Our target is the rubrerythrin diiron-binding domain-containing protein from Armatimonas, and its sequence is MQQNGGADMMTQSALTSVLREVRTTAAFYEQAARRFGRASAFAELAQDERRHERLVLALLKTYRIAAPKPPPPLPLPKTLPEALQQSVRLEKHTVAECDHYLRFLKAREIVDLFGAIRVSARELHLPRLQKKLGTDSPSHLSPAQVHRLDQKLNKRR
The binder is a 92-residue minibinder, and the baseline we start from is MASSSDEEALKARFRELRKKLKEEVKKYKAGDSSSLEAVFDLIEEMKEVAKSSEGYRSADDYVILIMLLSAKDSPNKKELLESFLDDYFFVP

Folding the sequences together gives this model.
Amino acid sequence: MQQNGGADMMTQSALTSVLREVRTTAAFYEQAARRFGRASAFAELAQDERRHERLVLALLKTYRIAAPKPPPPLPLPKTLPEALQQSVRLEKHTVAECDHYLRFLKAREIVDLFGAIRVSARELHLPRLQKKLGTDSPSHLSPAQVHRLDQKLNKRR
Amino acid sequence: MASSSDEEALKARFRELRKKLKEEVKKYKAGDSSSLEAVFDLIEEMKEVAKSSEGYRSADDYVILIMLLSAKDSPNKKELLESFLDDYFFVP
């Protein structure tokens, strides 16, 4: 069975799955920015995720893959620490999604985009979010509890 | 060990390079295809500066710079470059 429309099924699955991921995360960060203030980390994180979305959409167009509908937004937690905890879960899920597809993808621009999204999530967004959890006093989560959440999310391969 | 003055110098260098890149991109979009080599040279330098900076928020710029370099060798080069450059400079 050969692909139709100029892209194989792995490429279609990868691009549409990561698109769904970045859209979910962007919408969550936009909601959090509105609730907790536009000067918060969330506004800047949302801008990063919307850029990732536009780049994935450009690749979908290039590969002639129809973009799916945006997913419904996640509910926004009532407190800043809970929103930060959810943000950590989303970013770790993004790392896991990118790691999954990077094992199989071969097209250079897709590999590079997923690698860059993974670096953004793992090396830039996660440390920033975890630092804010550590400065949230009194915190509902200790640094050790955040570490355990990180390990749990990484097991969701 | 990088100091805060080192980080500020890297940020200033990045902003200078970004301004130069925008000028070369305007020449390219105006039809000066010879500007394209300068565009990629600037992108390479900007990527290295961003990589070196602790205080640089590289999520936004680093991703797009990587994608611009990836487009350089793509069979879809023109479409990708125009889309990515528009995103970096001309989309709010």
């Amino acid at each position: 069975m050969q692909q139709n429309g100029g892209a194989d099924m792995m490429t279609q699955s990868a691009l549409t799955s990561v698109l769904r991921e970045v859209r979910t995360t962007a919408a969550f960060y936009e909601q959090a920015a509105r609730r907790f203030g536009r000067a918060s980390a969330f506004a800047e994180l949302a801008q990063d995720e919307r850029r990732h979305e536009r780049l994935v959409l450009a690749l979908l167009k290039t590969y002639r893959i129809a973009a799916p509908k945006p997913p419904p937004p996640l509910p926004l937690p009532k407190t800043l620490p809970e929103a930060l905890q959810q943000s950590v879960r989303l970013e770790k899920h993004t790392v896991a999604e990118c790691d999954h597809y990077l094992r199989f993808l071969k097209a250079r621009e897709i590999v590079d985009l997923f690698g860059a999204i993974r670096v953004s999530a793992r090396e830039l967004h996660l440390p920033r979010l975890q630092k804010k959890l550590g400065t949230d006093s009194p915190s509902h989560l200790s640094p050790a509890q955040v570490h355990r959440l990180d390990q749990k999310l990484n097991k969701r391969r | 060990m990088a100091s805060s003055s080192d980080e500020e110098a890297l940020k200033a260098r990045f902003r200078e390079l970004r301004k130069k890149l925008k000028e070369e991109v305007k020449k390219y979009k105006a039809g000066d295809s010879s500007s394209l080599e300068a565009v990629f040279d600037l992108i390479e330098e900007m990527k290295e500066v961003a990589k070196s900076s602790e205080g640089y928020r590289s999520a936004d710029d680093y991703v797009i710079l990587i994608m611009l370099l990836s487009a350089k060798d793509s069979p879809n080069k023109k479409e990708l470059l125009e889309s990515f450059l528009d995103d970096y400079f001309f989309v709010p």
Every structure here is a computed model, and every effect on binding is a computed estimate of the interface, not a laboratory measurement.

Trial 1 makes three swaps, E48Q + S58L + F84Q. Together they underperform the baseline in silico, so the baseline stays. In the binder, E48 on helix 2 and S58 on helix 3 have no lasting contact with the target. F84, on helix 4, does: its ring lies against the target's L55 and A58. With the swaps in, the model no longer places the binder with confidence, so there are no new contacts to read. A likely contributor is F84Q, since a polar glutamine suits a greasy patch less well than phenylalanine.

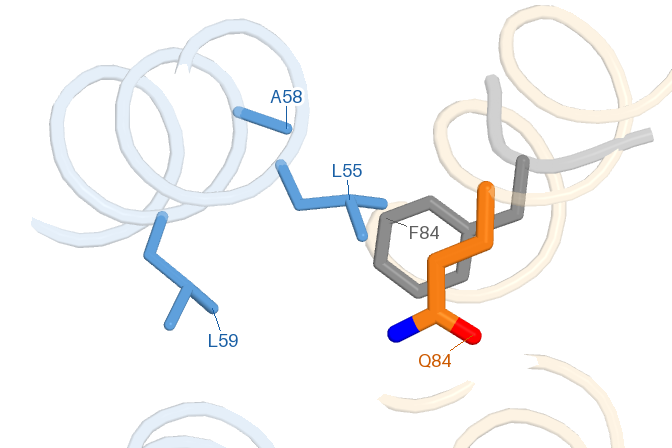
Close-up of F84Q, with the old side chain gray, the new one orange, and the target's L55, A58 and L59 blue. Dashes in these pictures mark polar contacts in a single prediction; the discussion ignores those that don't recur across predictions.

Trial 2 goes back to the same baseline and tries A59L + I64V + E79K + D87Y. The set is predicted to be damaging, and the baseline is kept. On helix 3, A59 only brushes the target's D48 and L124, while I64 rests on L55. On helix 4, E79 sits near K61 and T62, and D87 forms salt bridges with R51 and R54. The variant has no trustworthy pose. One plausible problem is E79K, which puts a positive lysine near the target's own lysine, K61.

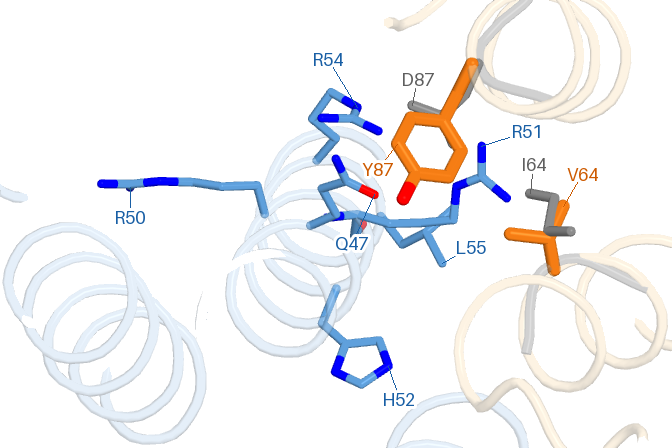
Close-up of D87Y and I64V, the variant laid onto the earlier design's pose, near the target's R51, R54, H52 and L55.

Trial 3 swaps D60E + E79D + F84P + D87Q. This combination also underperforms in silico, and the baseline does not move. D60, on helix 3, pairs with the target's R51 but also sits close to D48, which carries the same negative charge. D60E and E79D both keep their charge, D87Q gives one up, and F84P replaces the ring on L55 and A58. Again the binder's placement is uncertain. Proline is a poor fit inside a helix, so F84P may disturb helix 4 itself.

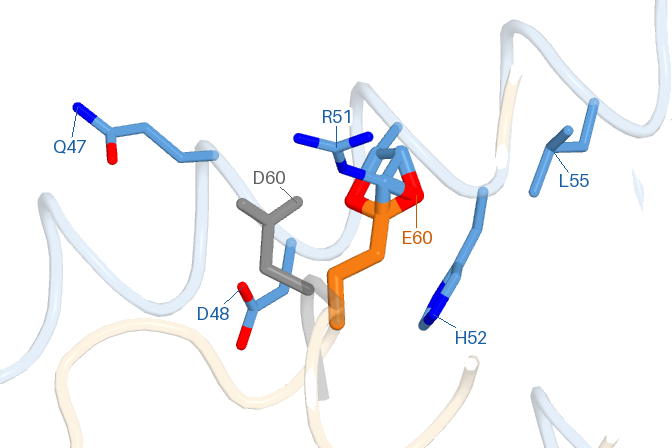
Close-up of D60E, with the target's D48, R51, H52 and L55.

Trial 4 combines D60A + L80M + D87L. The model ranks it below the baseline, which therefore carries on. Two of these positions, D60 and D87, make salt bridges to the target's arginines, and L80 on helix 4 lies loosely near L59, T62 and E109. It is tempting to blame the two missing acids. But the prediction gives no reliable pose, and the swaps come as a set, so the contacts don't settle the cause.

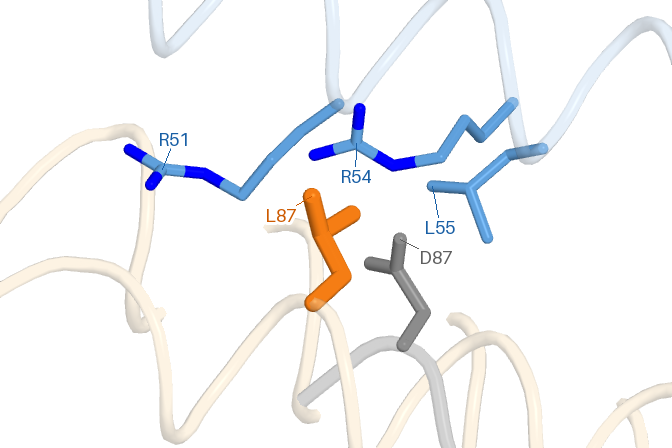
Close-up of D87L, with the target's R51, R54 and L55.

Trial 5 brings in R57M + A59M + E79R + V91I. It is predicted to be damaging, and the baseline holds. R57, on helix 3, has no steady partner on the target, and V91, in the loop at the binder's far end, leans on R54. A59 is a small side chain just touching D48 and L124. Methionine is much larger, so A59M may crowd that spot, though with the pose lost this remains an inference.

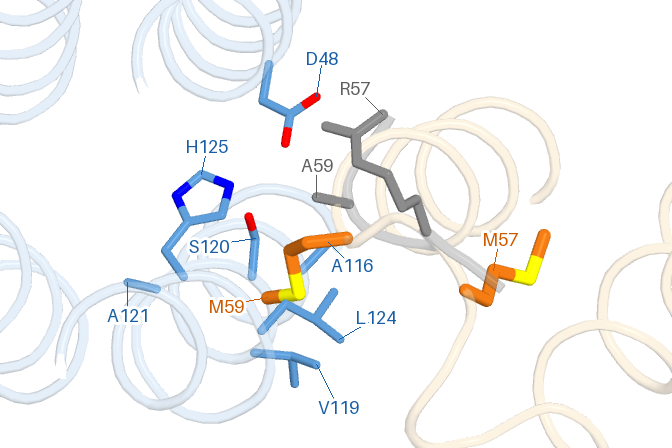
Close-up of A59M and R57M, the variant laid onto the earlier design's pose, near the target's D48, A116, V119 and L124.

Trial 6 tests D61A + E79R + L80K + Y88W. In silico it underperforms, so we return to the baseline once more. D61 on helix 3 and Y88 on helix 4 each lie near the target's R51 without a firm contact. L80 is near L59, T62 and E109. The changed binder cannot be placed confidently. L80K may be part of the trouble, because a charged lysine is a poor match for the oily side chain of L59.

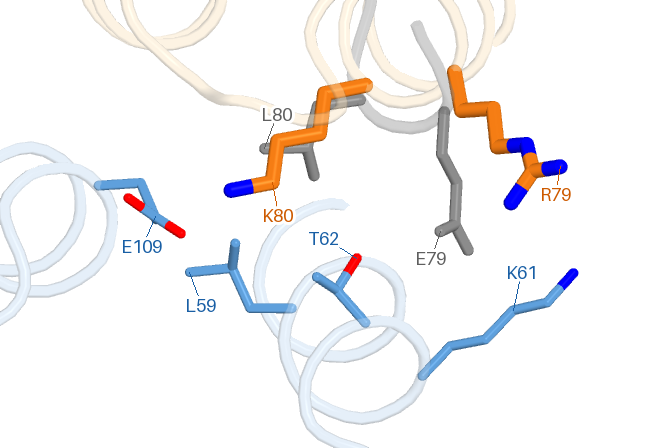
Close-up of L80K and E79R, the variant laid onto the earlier design's pose, near the target's L59, K61, T62 and E109.

Trial 7 is E79K + F84L + V91I. The prediction is worse than for the baseline, which stays in place. Here F84L keeps the position hydrophobic but gives up the aromatic ring that covers L55 and A58. Once more no dependable pose comes back. The smaller leucine may simply cover too little of that patch, though E79K and V91I change at the same time.

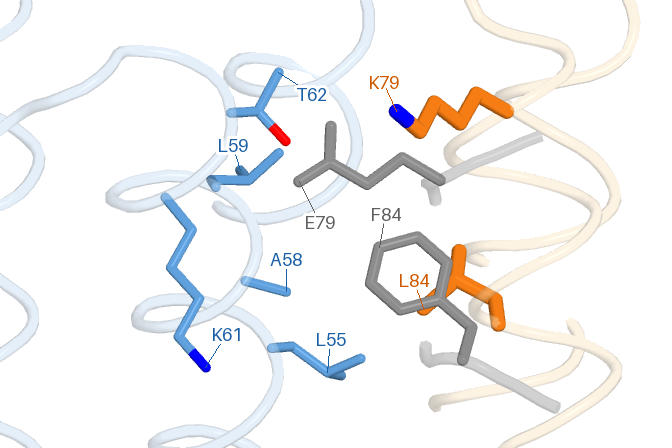
Close-up of F84L and E79K, with the target's L55, A58, L59, K61 and T62.

Trial 8 applies D73N + L80F + D87A. This set outperforms the baseline by a wide margin in silico, and all three swaps carry forward. D73, on helix 3, loses its salt bridge to the target's R108, and N73 only grazes that residue. F80 now sits firmly against L59, T62 and E109. A87 gives up the salt bridges to R51 and R54, yet its backbone hydrogen-bonds to R54 and its side chain touches R54 and L55. The whole pose shifts, and D60 gains hydrogen bonds to H52 and S120, while S70 and V91 lose packing. Perhaps the added hydrophobic contact outweighs the lost charge pairs; no single swap can claim the gain.

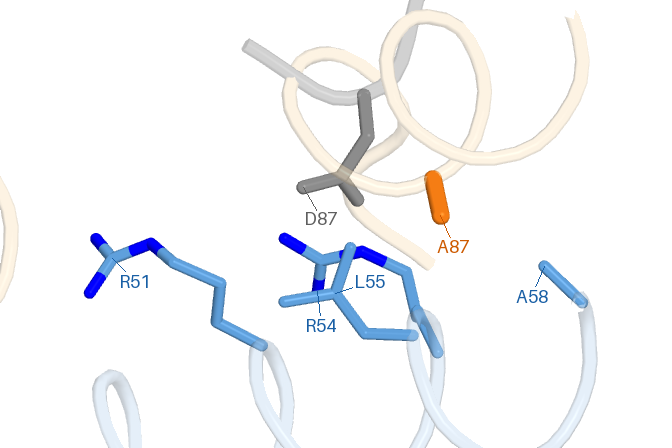
Close-up of D87A, with the target's R51, R54, L55 and A58.

Trial 9, built on that new baseline, makes R57P + D60N + F84W. The trio is predicted to be advantageous, and it becomes the baseline. P57 touches nothing steadily, just like R57 before it. N60 loses the salt bridge to R51 but keeps its hydrogen bonds to H52 and S120 and still packs against D48. W84 covers L55, L59 and E109, where F84 covered L55, A58 and L59. One reasonable inference is that neutral asparagine relieves the repulsion between D60 and the target's D48.

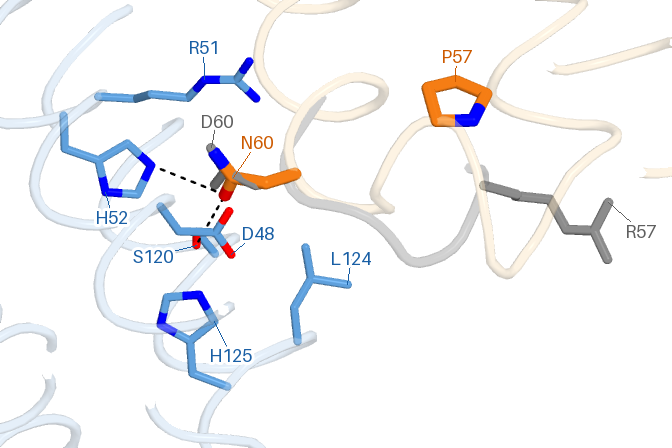
Close-up of D60N and R57P, with the target's D48, R51, H52 and S120.

Trial 10 swaps A59S + S70D + V91I. It underperforms in silico, and the baseline stands. This time the pose is readable. S59 still packs on L124 and I91 still packs on R54, so those two look much as before. S70, on helix 3, had hydrogen bonds to D112 and, through its backbone, to R108. D70 loses both and picks up a salt bridge with R157 instead. The likely cost is a negative charge placed close to the target's negative D112.

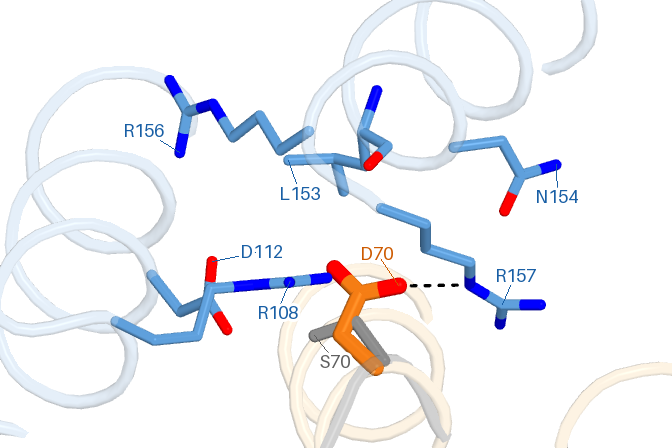
Close-up of S70D, the old binder laid onto the new pose, with the target's R108, D112 and R157.

Trial 11 tries V63L + I64L + F80E. The predicted drop is large, and the baseline is unchanged. V63, on helix 3, packs against the target's A116 and V119, I64 lightly meets H52, L55 and A116, and F80 covers L59, T62 and E109. None of this survives in a confident pose. F80E is an easy suspect, as it swaps a ring for a negative charge right beside E109.

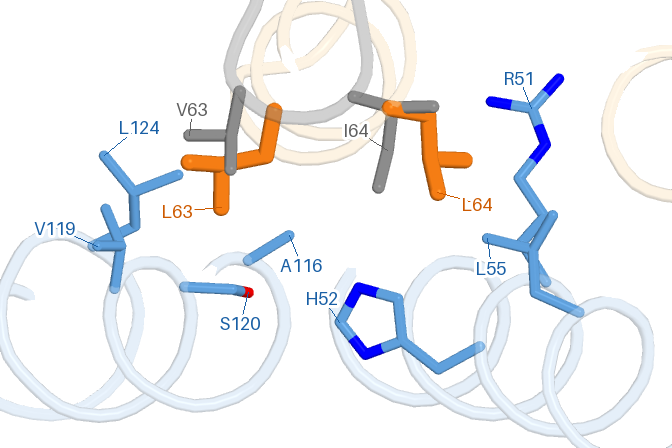
Close-up of V63L and I64L, the variant laid onto the earlier design's pose, near the target's L55, A116, V119 and L124.

Trial 12 changes A71R + F80H + S83L + W84V. It is predicted to be strongly damaging, so the baseline remains. There are gains: R71 forms a salt bridge with D112, though it also sits near the like-charged R108, and L83 packs on A58. Against that, H80 only skims E109 and D112, and V84 merely grazes L55. The pose moves too. Losing two broad aromatic contacts at once probably costs more than the new ones return.

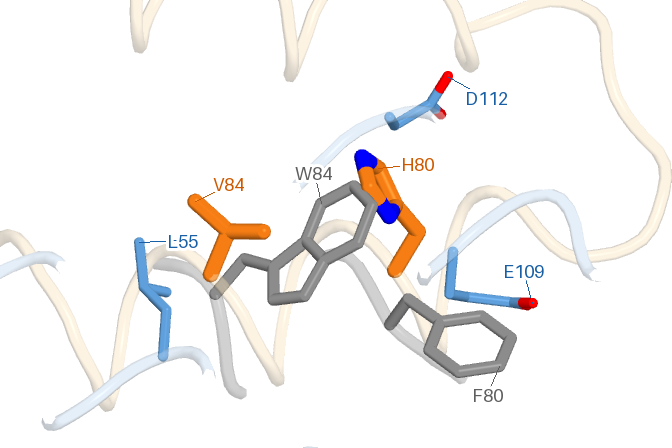
Close-up of F80H and W84V, the old binder laid onto the new pose, with the target's L55, E109 and D112.

Trial 13 makes D61N + V63T + A71T + F80Y. This set falls far below the baseline in silico, and the baseline is retained. T63 still touches A116 and V119, and Y80 still meets T62 and E109 but not L59. Y56 even gains a hydrogen bond to H125, and N60 one to D48, though N60 loses its bond to H52. D61 had a salt bridge with R51, and N61 only brushes it. Losing that charge pair may matter, but these contacts don't fully explain so large a drop.

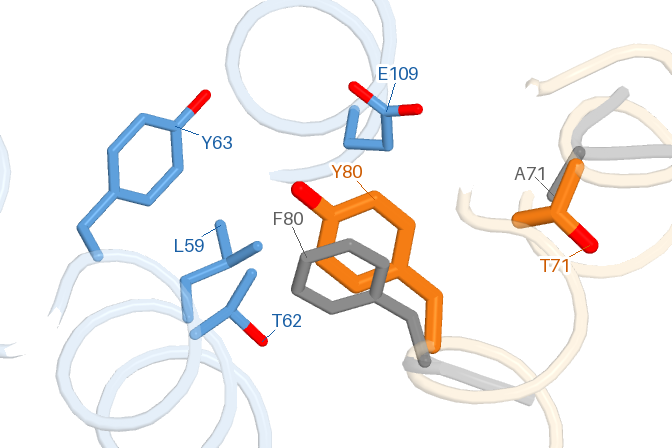
Close-up of F80Y and A71T, the old binder laid onto the new pose, with the target's L59, T62, Y63 and E109.

Trial 14 is M67F + N73D + F80L + V91Q. It outperforms the baseline in silico and replaces it. Two of the swaps, N73D and F80L, restore starting residues. F67, on helix 3, keeps the contacts of M67 with D112, L113 and A116, and Q91 still packs on R54. L80 now meets A58, L59 and E109. Nearby on helix 4, N76 gains a hydrogen bond to E109 and K77 packs on it, while S70 loses its bond to D112. Polar and positive neighbors suit the negative E109, which may help, but the credit belongs to the set.

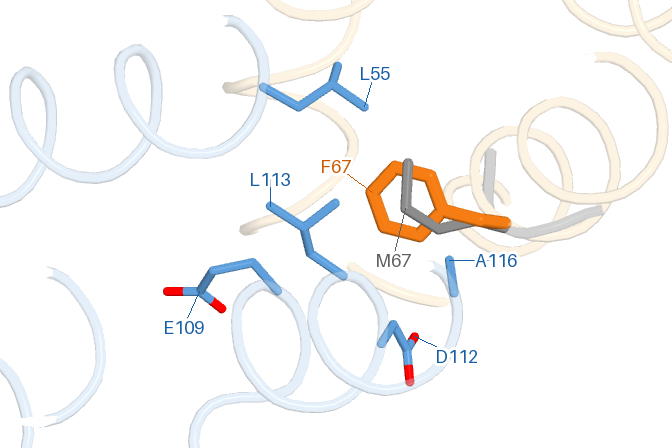
Close-up of M67F, with the target's E109, D112, L113 and A116.

Trial 15 swaps N60D + V63Q + L80I. The result is far worse than the baseline by prediction, and nothing carries forward. N60 had been hydrogen-bonded to H52 and S120, V63 packed among A116, V119 and L124, and L80 sat on A58, L59 and E109. The model now finds no pose it can trust. N60D brings a negative charge back beside D48, which fits the drop, though V63Q also puts a polar group among hydrophobic residues.

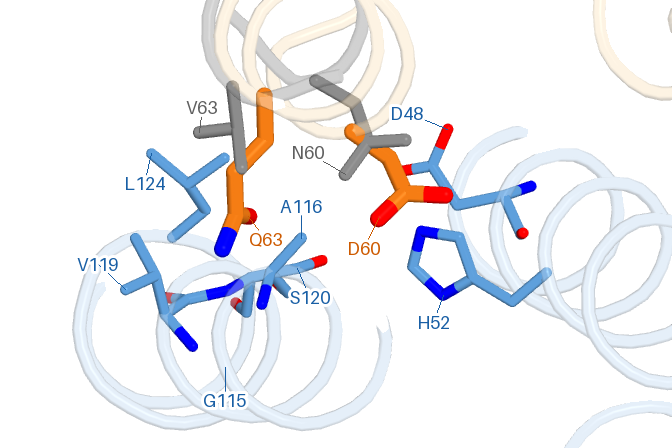
Close-up of N60D and V63Q, the variant laid onto the earlier design's pose, near the target's D48, H52, A116, V119 and S120.

So the best design is the one from trial 14, predicted to be far better than the start, and its sequence is MASSSDEEALKARFRELRKKLKEEVKKYKAGDSSSLEAVFDLIEEMKEVAKSSEGYPSANDYVILIFLLSAKDSPNKKELLESWLDAYFFQP

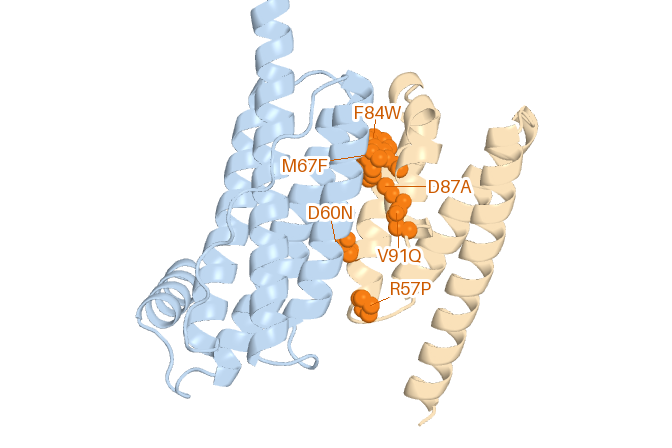
The whole final complex, with the target pale blue, the binder pale orange, and the side chains that differ from the start shown as orange spheres.

What, then, does this target want? The predictions favor a hydrophobic core with well-chosen polar contacts around it. Position 84 wants a large aromatic, with tryptophan over L55 and L59; glutamine, proline, leucine and valine all appear in losing sets. Position 80 wants leucine or phenylalanine, while charged or histidine versions do poorly, and so do the sets with methionine, isoleucine or tyrosine. V63 and I64 are best left alone, and position 67 accepts phenylalanine.

Around that core, asparagine at 60 is favored beside D48, H52 and S120, and D61 is worth keeping for R51. Alanine at 87 works through its backbone with R54, where tyrosine, glutamine and leucine sit in losing sets. N76 and K77 suit the acidic E109 and D112, so adding acids there, as at position 70, looks unwise. Because the swaps came in groups, treat each of these as a lead to test singly, not a settled rule.